The binder covered a patch of a metal-sulfur cluster biosynthetic enzyme from Bacteroidota, where loops rich in nonpolar side chains lie beside a helix bearing both charged and hydrophobic ones. The binder was a helical miniprotein of 80 residues. All structures and binding outcomes described here were computed, not measured.

Target sequence: MDPILKEQIEDTIASVMHPAIDLSLTTLGMVKKVVITDDTVEVIFAFPFANIPIANQLIDSVRIPVTNLGAKFSYEVVIMTEEERQRFLQLEASAWKGNQG

Starting binder sequence: NKRLEEEFAFQLRQLKWFTKDKIRQAARGEISPEELLEQIRAFIKVFLKVVKKQPPKERRKARRMLRRVFRKIRRFLRKQ

The predicted pose of the binder on its target:
Amino acid sequence: MDPILKEQIEDTIASVMHPAIDLSLTTLGMVKKVVITDDTVEVIFAFPFANIPIANQLIDSVRIPVTNLGAKFSYEVVIMTEEERQRFLQLEASAWKGNQG
Amino acid sequence: NKRLEEEFAFQLRQLKWFTKDKIRQAARGEISPEELLEQIRAFIKVFLKVVKKQPPKERRKARRMLRRVFRKIRRFLRKQ
């Protein structure tokens, strides 16, 4: 992949914000890894629990801007480790946009 | 089980926020009333998978929250 396009894709993914938490998906650890090869972007998502009602919305928030830049998109979902989950819950509590607690 | 408790608390926060956010989107005309209902139903389908694993006390709390969700939606729809 063109190095300029690769950097643009990486920056775009890093800028995607969670809809309910005032932090990026990357800072939250929900975007765990980004692998870019040829014309394809693979994203490893990590979620704190197996049942995430907005999972598709979160994945699409990354997929749409990546595909708009002309890359193919693929993804996998893994479950956060306990340490990652506790970090996520701490960040959620500190940056929650909705109602308190 | 601590993880079950954390998951349930997480899901309640998400449900409350999601409902408020989707009603706001519908009020602004960003989604239709039909899209609001579809998205709320889809959320609740996943939410119920979490609820069925919970003790009776938490299941009752979830049922109360769902009644509040549908009350808010009915109020919004009545104003259309």

The target's loops presented Pro19 and Ala20, the stretch from Phe49 to Ile54, and Trp96, while its helix presented Glu82, Arg85, Gln86, Phe88, Leu89 and Glu92. The binder's first helix ran across both regions, and its second lay against the target's Asn51, Pro53 and Ile54.

## Candidate 1: Phe43 and Val50

For this binder, Phe43→Ile together with Val50→Thr was predicted to be binding-neutral. Both positions lay on the second helix. Phe43 had rested against the target's Pro53 and Ile54, whereas isoleucine reached only Pro53, and the polar threonine merely grazed the target's Asn51, where valine had sat snugly.

Meanwhile, the binder's Phe10, Gln14 and Trp17 picked up contacts with the target's Pro48, Pro53 and Lys97, respectively, which may have offset those losses. Neither replacement was kept.

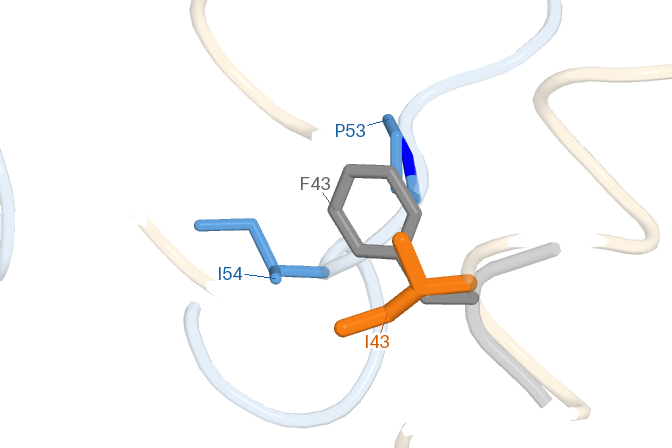
Phe43→Ile beside the target's Pro53 and Ile54, with the old side chain in gray, the new one in orange and target residues in blue. Each close-up shows one of several predicted models, with close polar atoms joined by dashes; a bond that most other predictions lack is treated as absent in the text.

## Candidate 2: Phe43

Phe43→Val gave a weaker predicted binder than the starting design. Like isoleucine, valine kept the target's Pro53 and lost Ile54, but this time no contacts appeared elsewhere. Being smaller still, it probably covered too little of this nonpolar loop. Phe43 stayed.

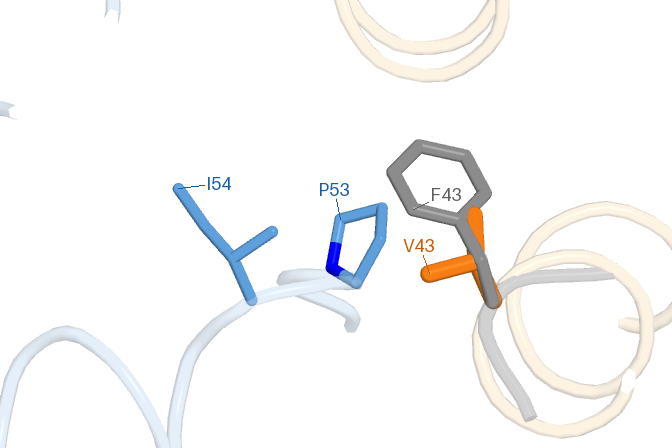
Phe43→Val with the target's Pro53 and Ile54.

## Candidate 3: Ile73

The prediction for Ile73→Val was no real change in binding. This position on the binder's third helix made no lasting contact with the target in either form, so removing a methyl group had little to act on at the interface. The starting design remained the best so far.

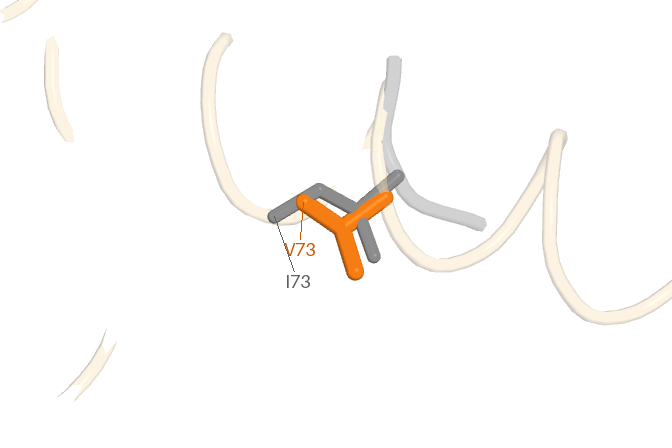
Ile73→Val, with no target residue near enough to be drawn.

## Candidate 4: Phe43

Given Phe43→Tyr, the binder was expected to bind the target less well. The ring still met the target's Pro53 and Ile54, but the binder's Gln11 lost its contact with Pro53. Tyrosine adds a hydroxyl, which is costly to shield from water without a hydrogen-bonding partner, and it may have been a poor match for this nonpolar spot. It was dropped.

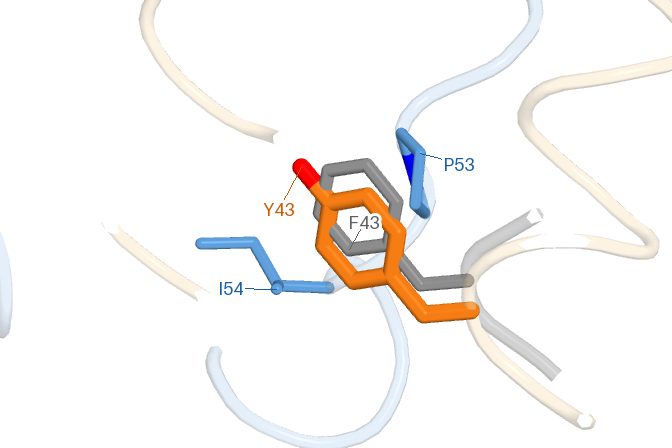
Phe43→Tyr with the target's Pro53 and Ile54.

## Candidate 5: Gln11

For the binder carrying Gln11→Ala, predicted association was favored over the starting design. On the first helix, Gln11 had leaned on the target's Pro53 and formed a hydrogen bond to the backbone of Asn51. Alanine only brushed Pro53, and its side chain could form no such bond.

However, the binder's Glu7, one turn away, now bonded to the Asn51 backbone. Trimming the glutamine may have let this neighbor settle against the loop, and alanine also favors helix formation. This candidate became the best design so far.

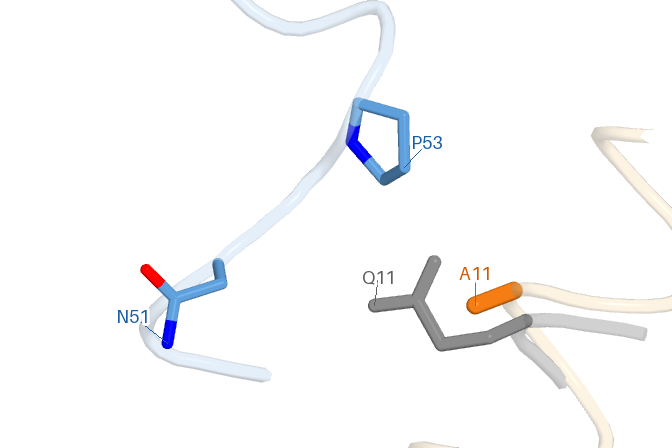
Gln11→Ala with the target's Asn51 and Pro53.

## Candidate 6: Phe10

With Phe10→Tyr, predicted affinity stayed level with that of the Ala11 design. Phe10 sat in the middle of the interface, among the target's Phe49, Ile52, Phe88 and Glu92, and tyrosine kept the same neighbors. The added hydroxyl seemed to be accommodated without contributing anything, and phenylalanine was retained.

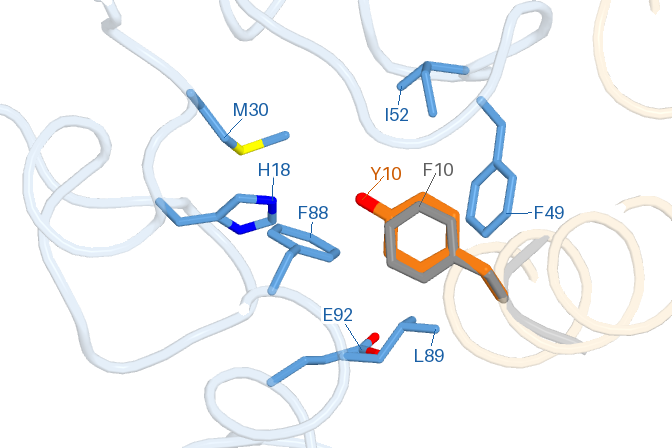
Phe10→Tyr among target residues including Phe49, Ile52, Phe88 and Glu92.

## Candidate 7: Arg13

In this binder, Arg13→Lys was predicted to help binding. Both side chains formed a salt bridge with the target's Glu92 and lay against Trp96, a setting that suits a positive charge on a long hydrocarbon stem.

The differences appeared farther along the binder, where Trp17 gained contact with the target's Ile54 and Gly98, and Lys20 formed a hydrogen bond to the backbone of Gln100. The slimmer lysine perhaps let this end of the helix sit more closely. Lys13 joined Ala11 in the best design so far.

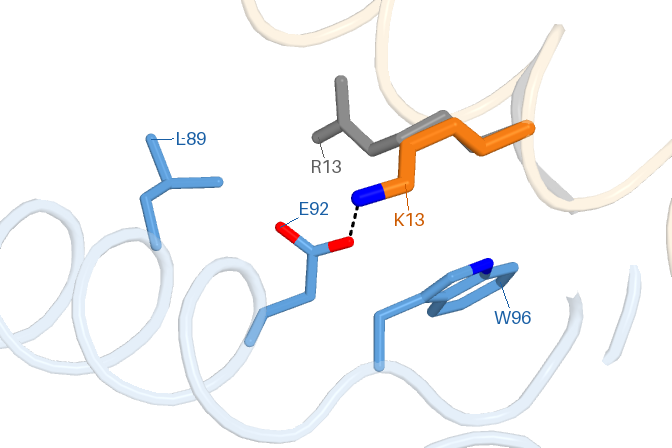
Arg13→Lys with the target's Leu89, Glu92 and Trp96.

## Candidate 8: Phe10

As a variant of the design that now carried Lys13, Phe10→Tyr was a much weaker predicted binder. Tyrosine kept the target's Phe49, Phe88 and Glu92 and added Ile52, while the binder's Ala11 and Gln14 gained loop contacts. Yet the binder's Glu6 lost its hydrogen bond to the target's Gln86, Arg3 left Phe49, and Trp17 left Ile54.

These scattered changes suggested that the helix had shifted, perhaps because the Lys13 arrangement left less room for a hydroxyl. A replacement tolerated in one background can thus be costly in a very similar one. Phe10 stayed.

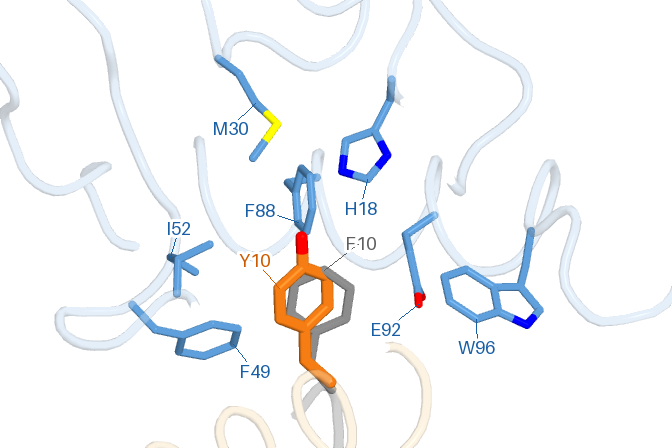
Phe10→Tyr with nearby target residues including Phe49, Ile52, Phe88, Glu92 and Trp96.

## Candidate 9: Phe43

For Phe43→Trp, the prediction was sharply reduced binding. The larger ring still touched the target's Pro53 and Ile54, and the binder's Phe10, Ala11 and Lys13 gained contacts. However, the binder's Trp17 came away from Ile54 and Gly98, and Lys20 lost its bond to Gln100, undoing what had arrived with Lys13. The extra bulk may have pushed that end of the binder out of position, and the replacement was discarded.

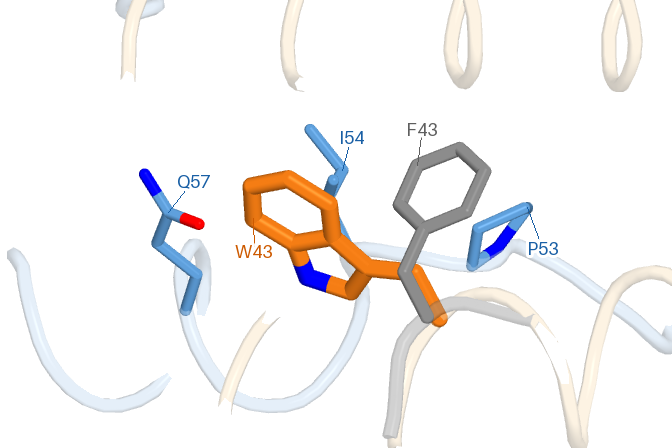
Phe43→Trp with the target's Pro53, Ile54 and Gln57.

## Candidate 10: Lys53

With Lys53→Leu, the binder was expected to bind the target about as well as before. This second-helix position lay at the rim, only skimming the target's Asn51, and leucine came into no fuller contact. The binder's Lys20 lost its hydrogen bond to the target's Gln100 with no evident penalty, suggesting that this bond mattered little. Lys53 was retained.

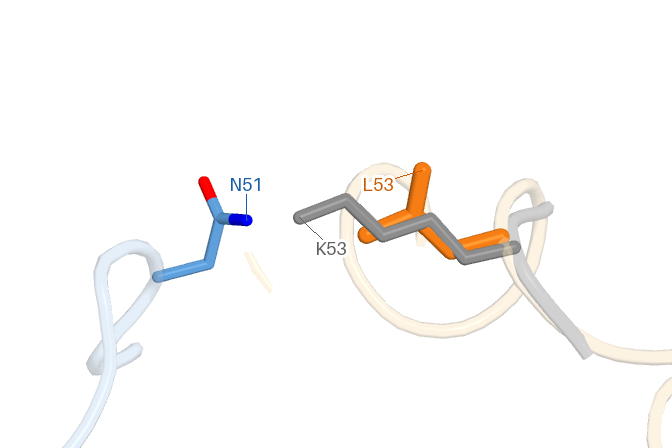
The binder's Lys53→Leu beside the target's Asn51.

## Candidate 11: Phe10

For the binder carrying Phe10→Leu, modelled association was on par with the best design so far. Leucine held on to the target's Phe49 and Glu92 but fell short of Phe88, while the binder's Gln14 gained contact with Ile54. An aromatic ring was apparently not essential here, and a smaller hydrophobic side chain could serve. With no advantage, it was not carried forward.

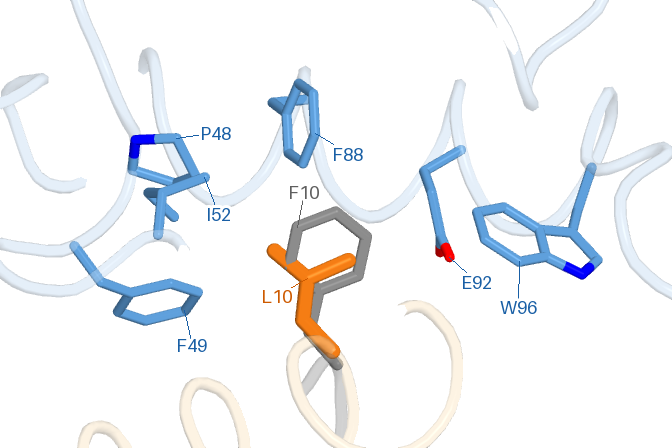
Phe10→Leu among target residues including Phe49, Phe88 and Glu92.

## Candidate 12: Lys13 and Phe18

When Lys13→Trp was combined with Phe18→Val, predicted affinity fell steeply. Tryptophan lay against the target's Ala20 and Trp96 but could not form the salt bridge with Glu92. Valine, on the same helix, barely reached the target's Ile54, which Phe18 had covered.

The binder's Gln14 gained a hydrogen bond to the Ile54 backbone, but Glu6 lost its contacts with the target's Gln86 and Leu89. Either the missing charge or the reduced nonpolar cover could have been responsible, since neither replacement was tried alone. Both were dropped.

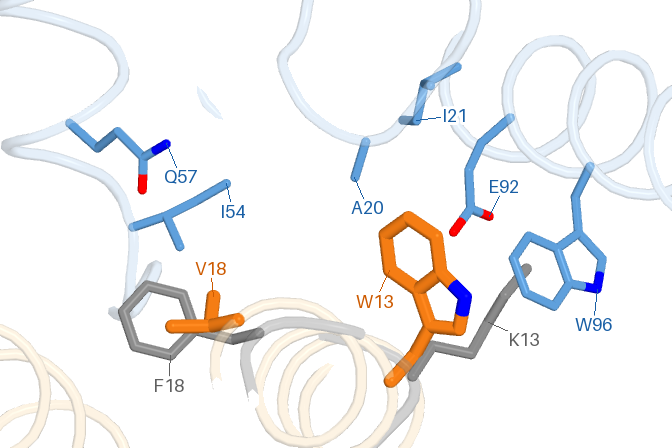
Lys13→Trp and Phe18→Val with target residues including Ala20, Ile54, Glu92 and Trp96.

## Candidate 13: Glu7

Glu7→Pro was predicted to hinder binding severely. Proline still touched the target's Phe49 but lost the hydrogen bond to the Asn51 backbone, and the binder's Arg3 parted from Phe49 and Arg85. Lacking a backbone amide hydrogen, proline may also have distorted the start of the first helix. Glu7 was kept.

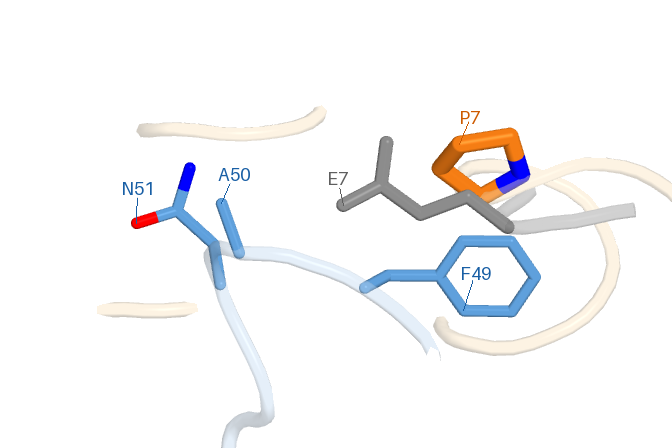
Glu7→Pro with the target's Phe49, Ala50 and Asn51.

## Candidate 14: Glu7

Glu7→Asp made a far weaker predicted binder than the best design so far. Aspartate kept the negative charge and the contact with the target's Phe49, but, being one carbon shorter, it paired with Arg85 instead of bonding to Asn51.

The binder's Glu6 and Arg3 also formed polar links to Arg85, while both lost contact with Phe49. The new salt bridges apparently did not make up for the looser hold on the loop, and aspartate was not adopted.

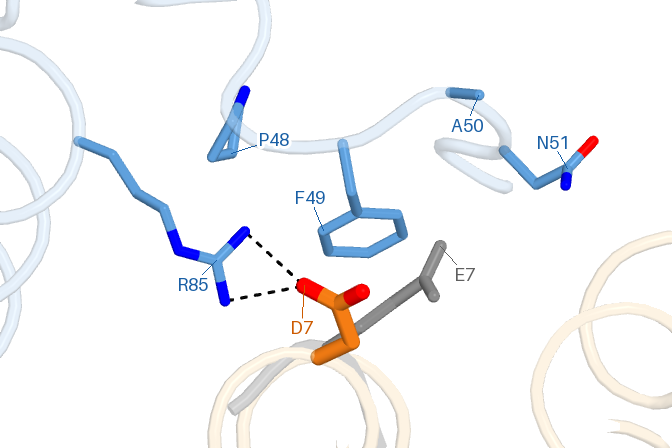
Glu7→Asp with target residues including Phe49, Asn51 and Arg85.

## Candidate 15: Glu7

The prediction for Glu7→Gly was a large loss of binding. Without a side chain, the position scarcely met the target's Phe49 and made no bond to Asn51. The binder's Val50 also lost Asn51, Trp17 lost Ile54, and Lys20 lost Gln100, although Lys13 fitted more closely against Glu92.

Every replacement at this position had given up the Asn51 bond, which pointed to glutamate's reach as important. Proline, aspartate and glycine are also all poorer helix formers, so helix stability may have contributed. Glu7 again stayed.

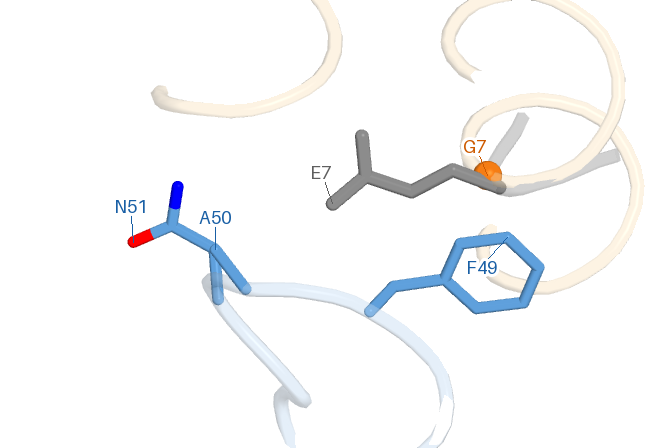
Glu7→Gly with the target's Phe49, Ala50 and Asn51.

## Candidate 16: Arg3 and Gln14

Given Arg3→Val and Gln14→Leu, the binder was expected to bind the target better. Arg3 had placed a positive charge near the target's likewise positive Arg85, and valine removed that pairing while keeping contact with Phe49 and Arg85. Gln14 had only brushed the target's Ile52, Pro53, Ile54 and Trp96, whereas leucine nestled against Ile54 and Trp96.

In addition, the binder's Lys2 formed a salt bridge with the target's Glu82, and Glu7 gained a further hydrogen bond to Asn51. Reduced repulsion and better hydrophobic contact were both plausible causes, but their shares could not be separated. Both replacements were kept.

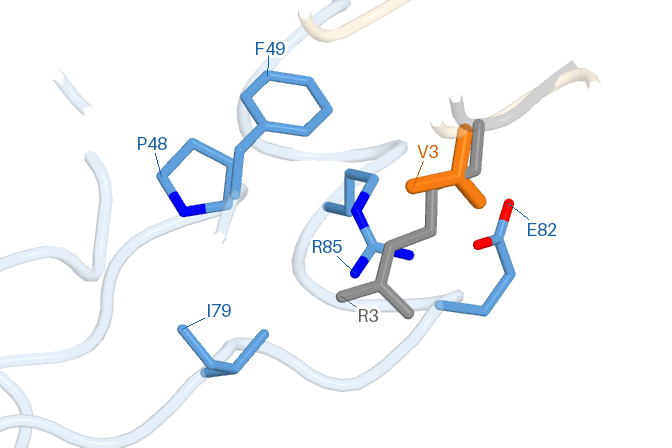
Arg3→Val with target residues including Phe49, Glu82 and Arg85.

## What the predictions favored

The best design overall carried Arg3→Val, Gln11→Ala, Arg13→Lys and Gln14→Leu. Its predicted binding was far better than that of the starting design, and its interface was modelled with confidence.

Final binder sequence: NKVLEEEFAFALKLLKWFTKDKIRQAARGEISPEELLEQIRAFIKVFLKVVKKQPPKERRKARRMLRRVFRKIRRFLRKQ

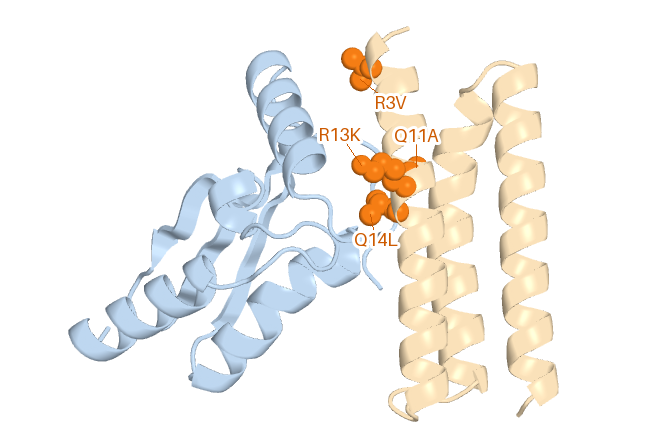
The final complex, with the target in pale blue, the binder in pale orange and the side chains that differ from the start as orange spheres.

The predictions favored a first helix that laid hydrophobic side chains along the target. The binder's Phe10 met the target's Phe49, Ile52 and Phe88, with leucine an acceptable substitute. Its Leu14, Trp17 and Phe18 gathered around the target's Ile54, and Leu14 and Trp17 also reached Trp96. On the second helix, phenylalanine at position 43 suited the target's Pro53 and Ile54, and isoleucine was tolerated in the one pairing tried.

Polar positions depended on reach and charge. The predictions favored glutamate at binder position 7 to bond with the target's Asn51, a small alanine at 11, and lysine at 13 to pair with Glu92. An uncharged residue at 3, beside the target's Arg85, was favored as part of a pair with Leu14.

They argued against proline, aspartate or glycine at binder position 7, against valine, tyrosine or tryptophan at 43, against tyrosine at 10 once Lys13 was present, and against combining tryptophan at 13 with valine at 18.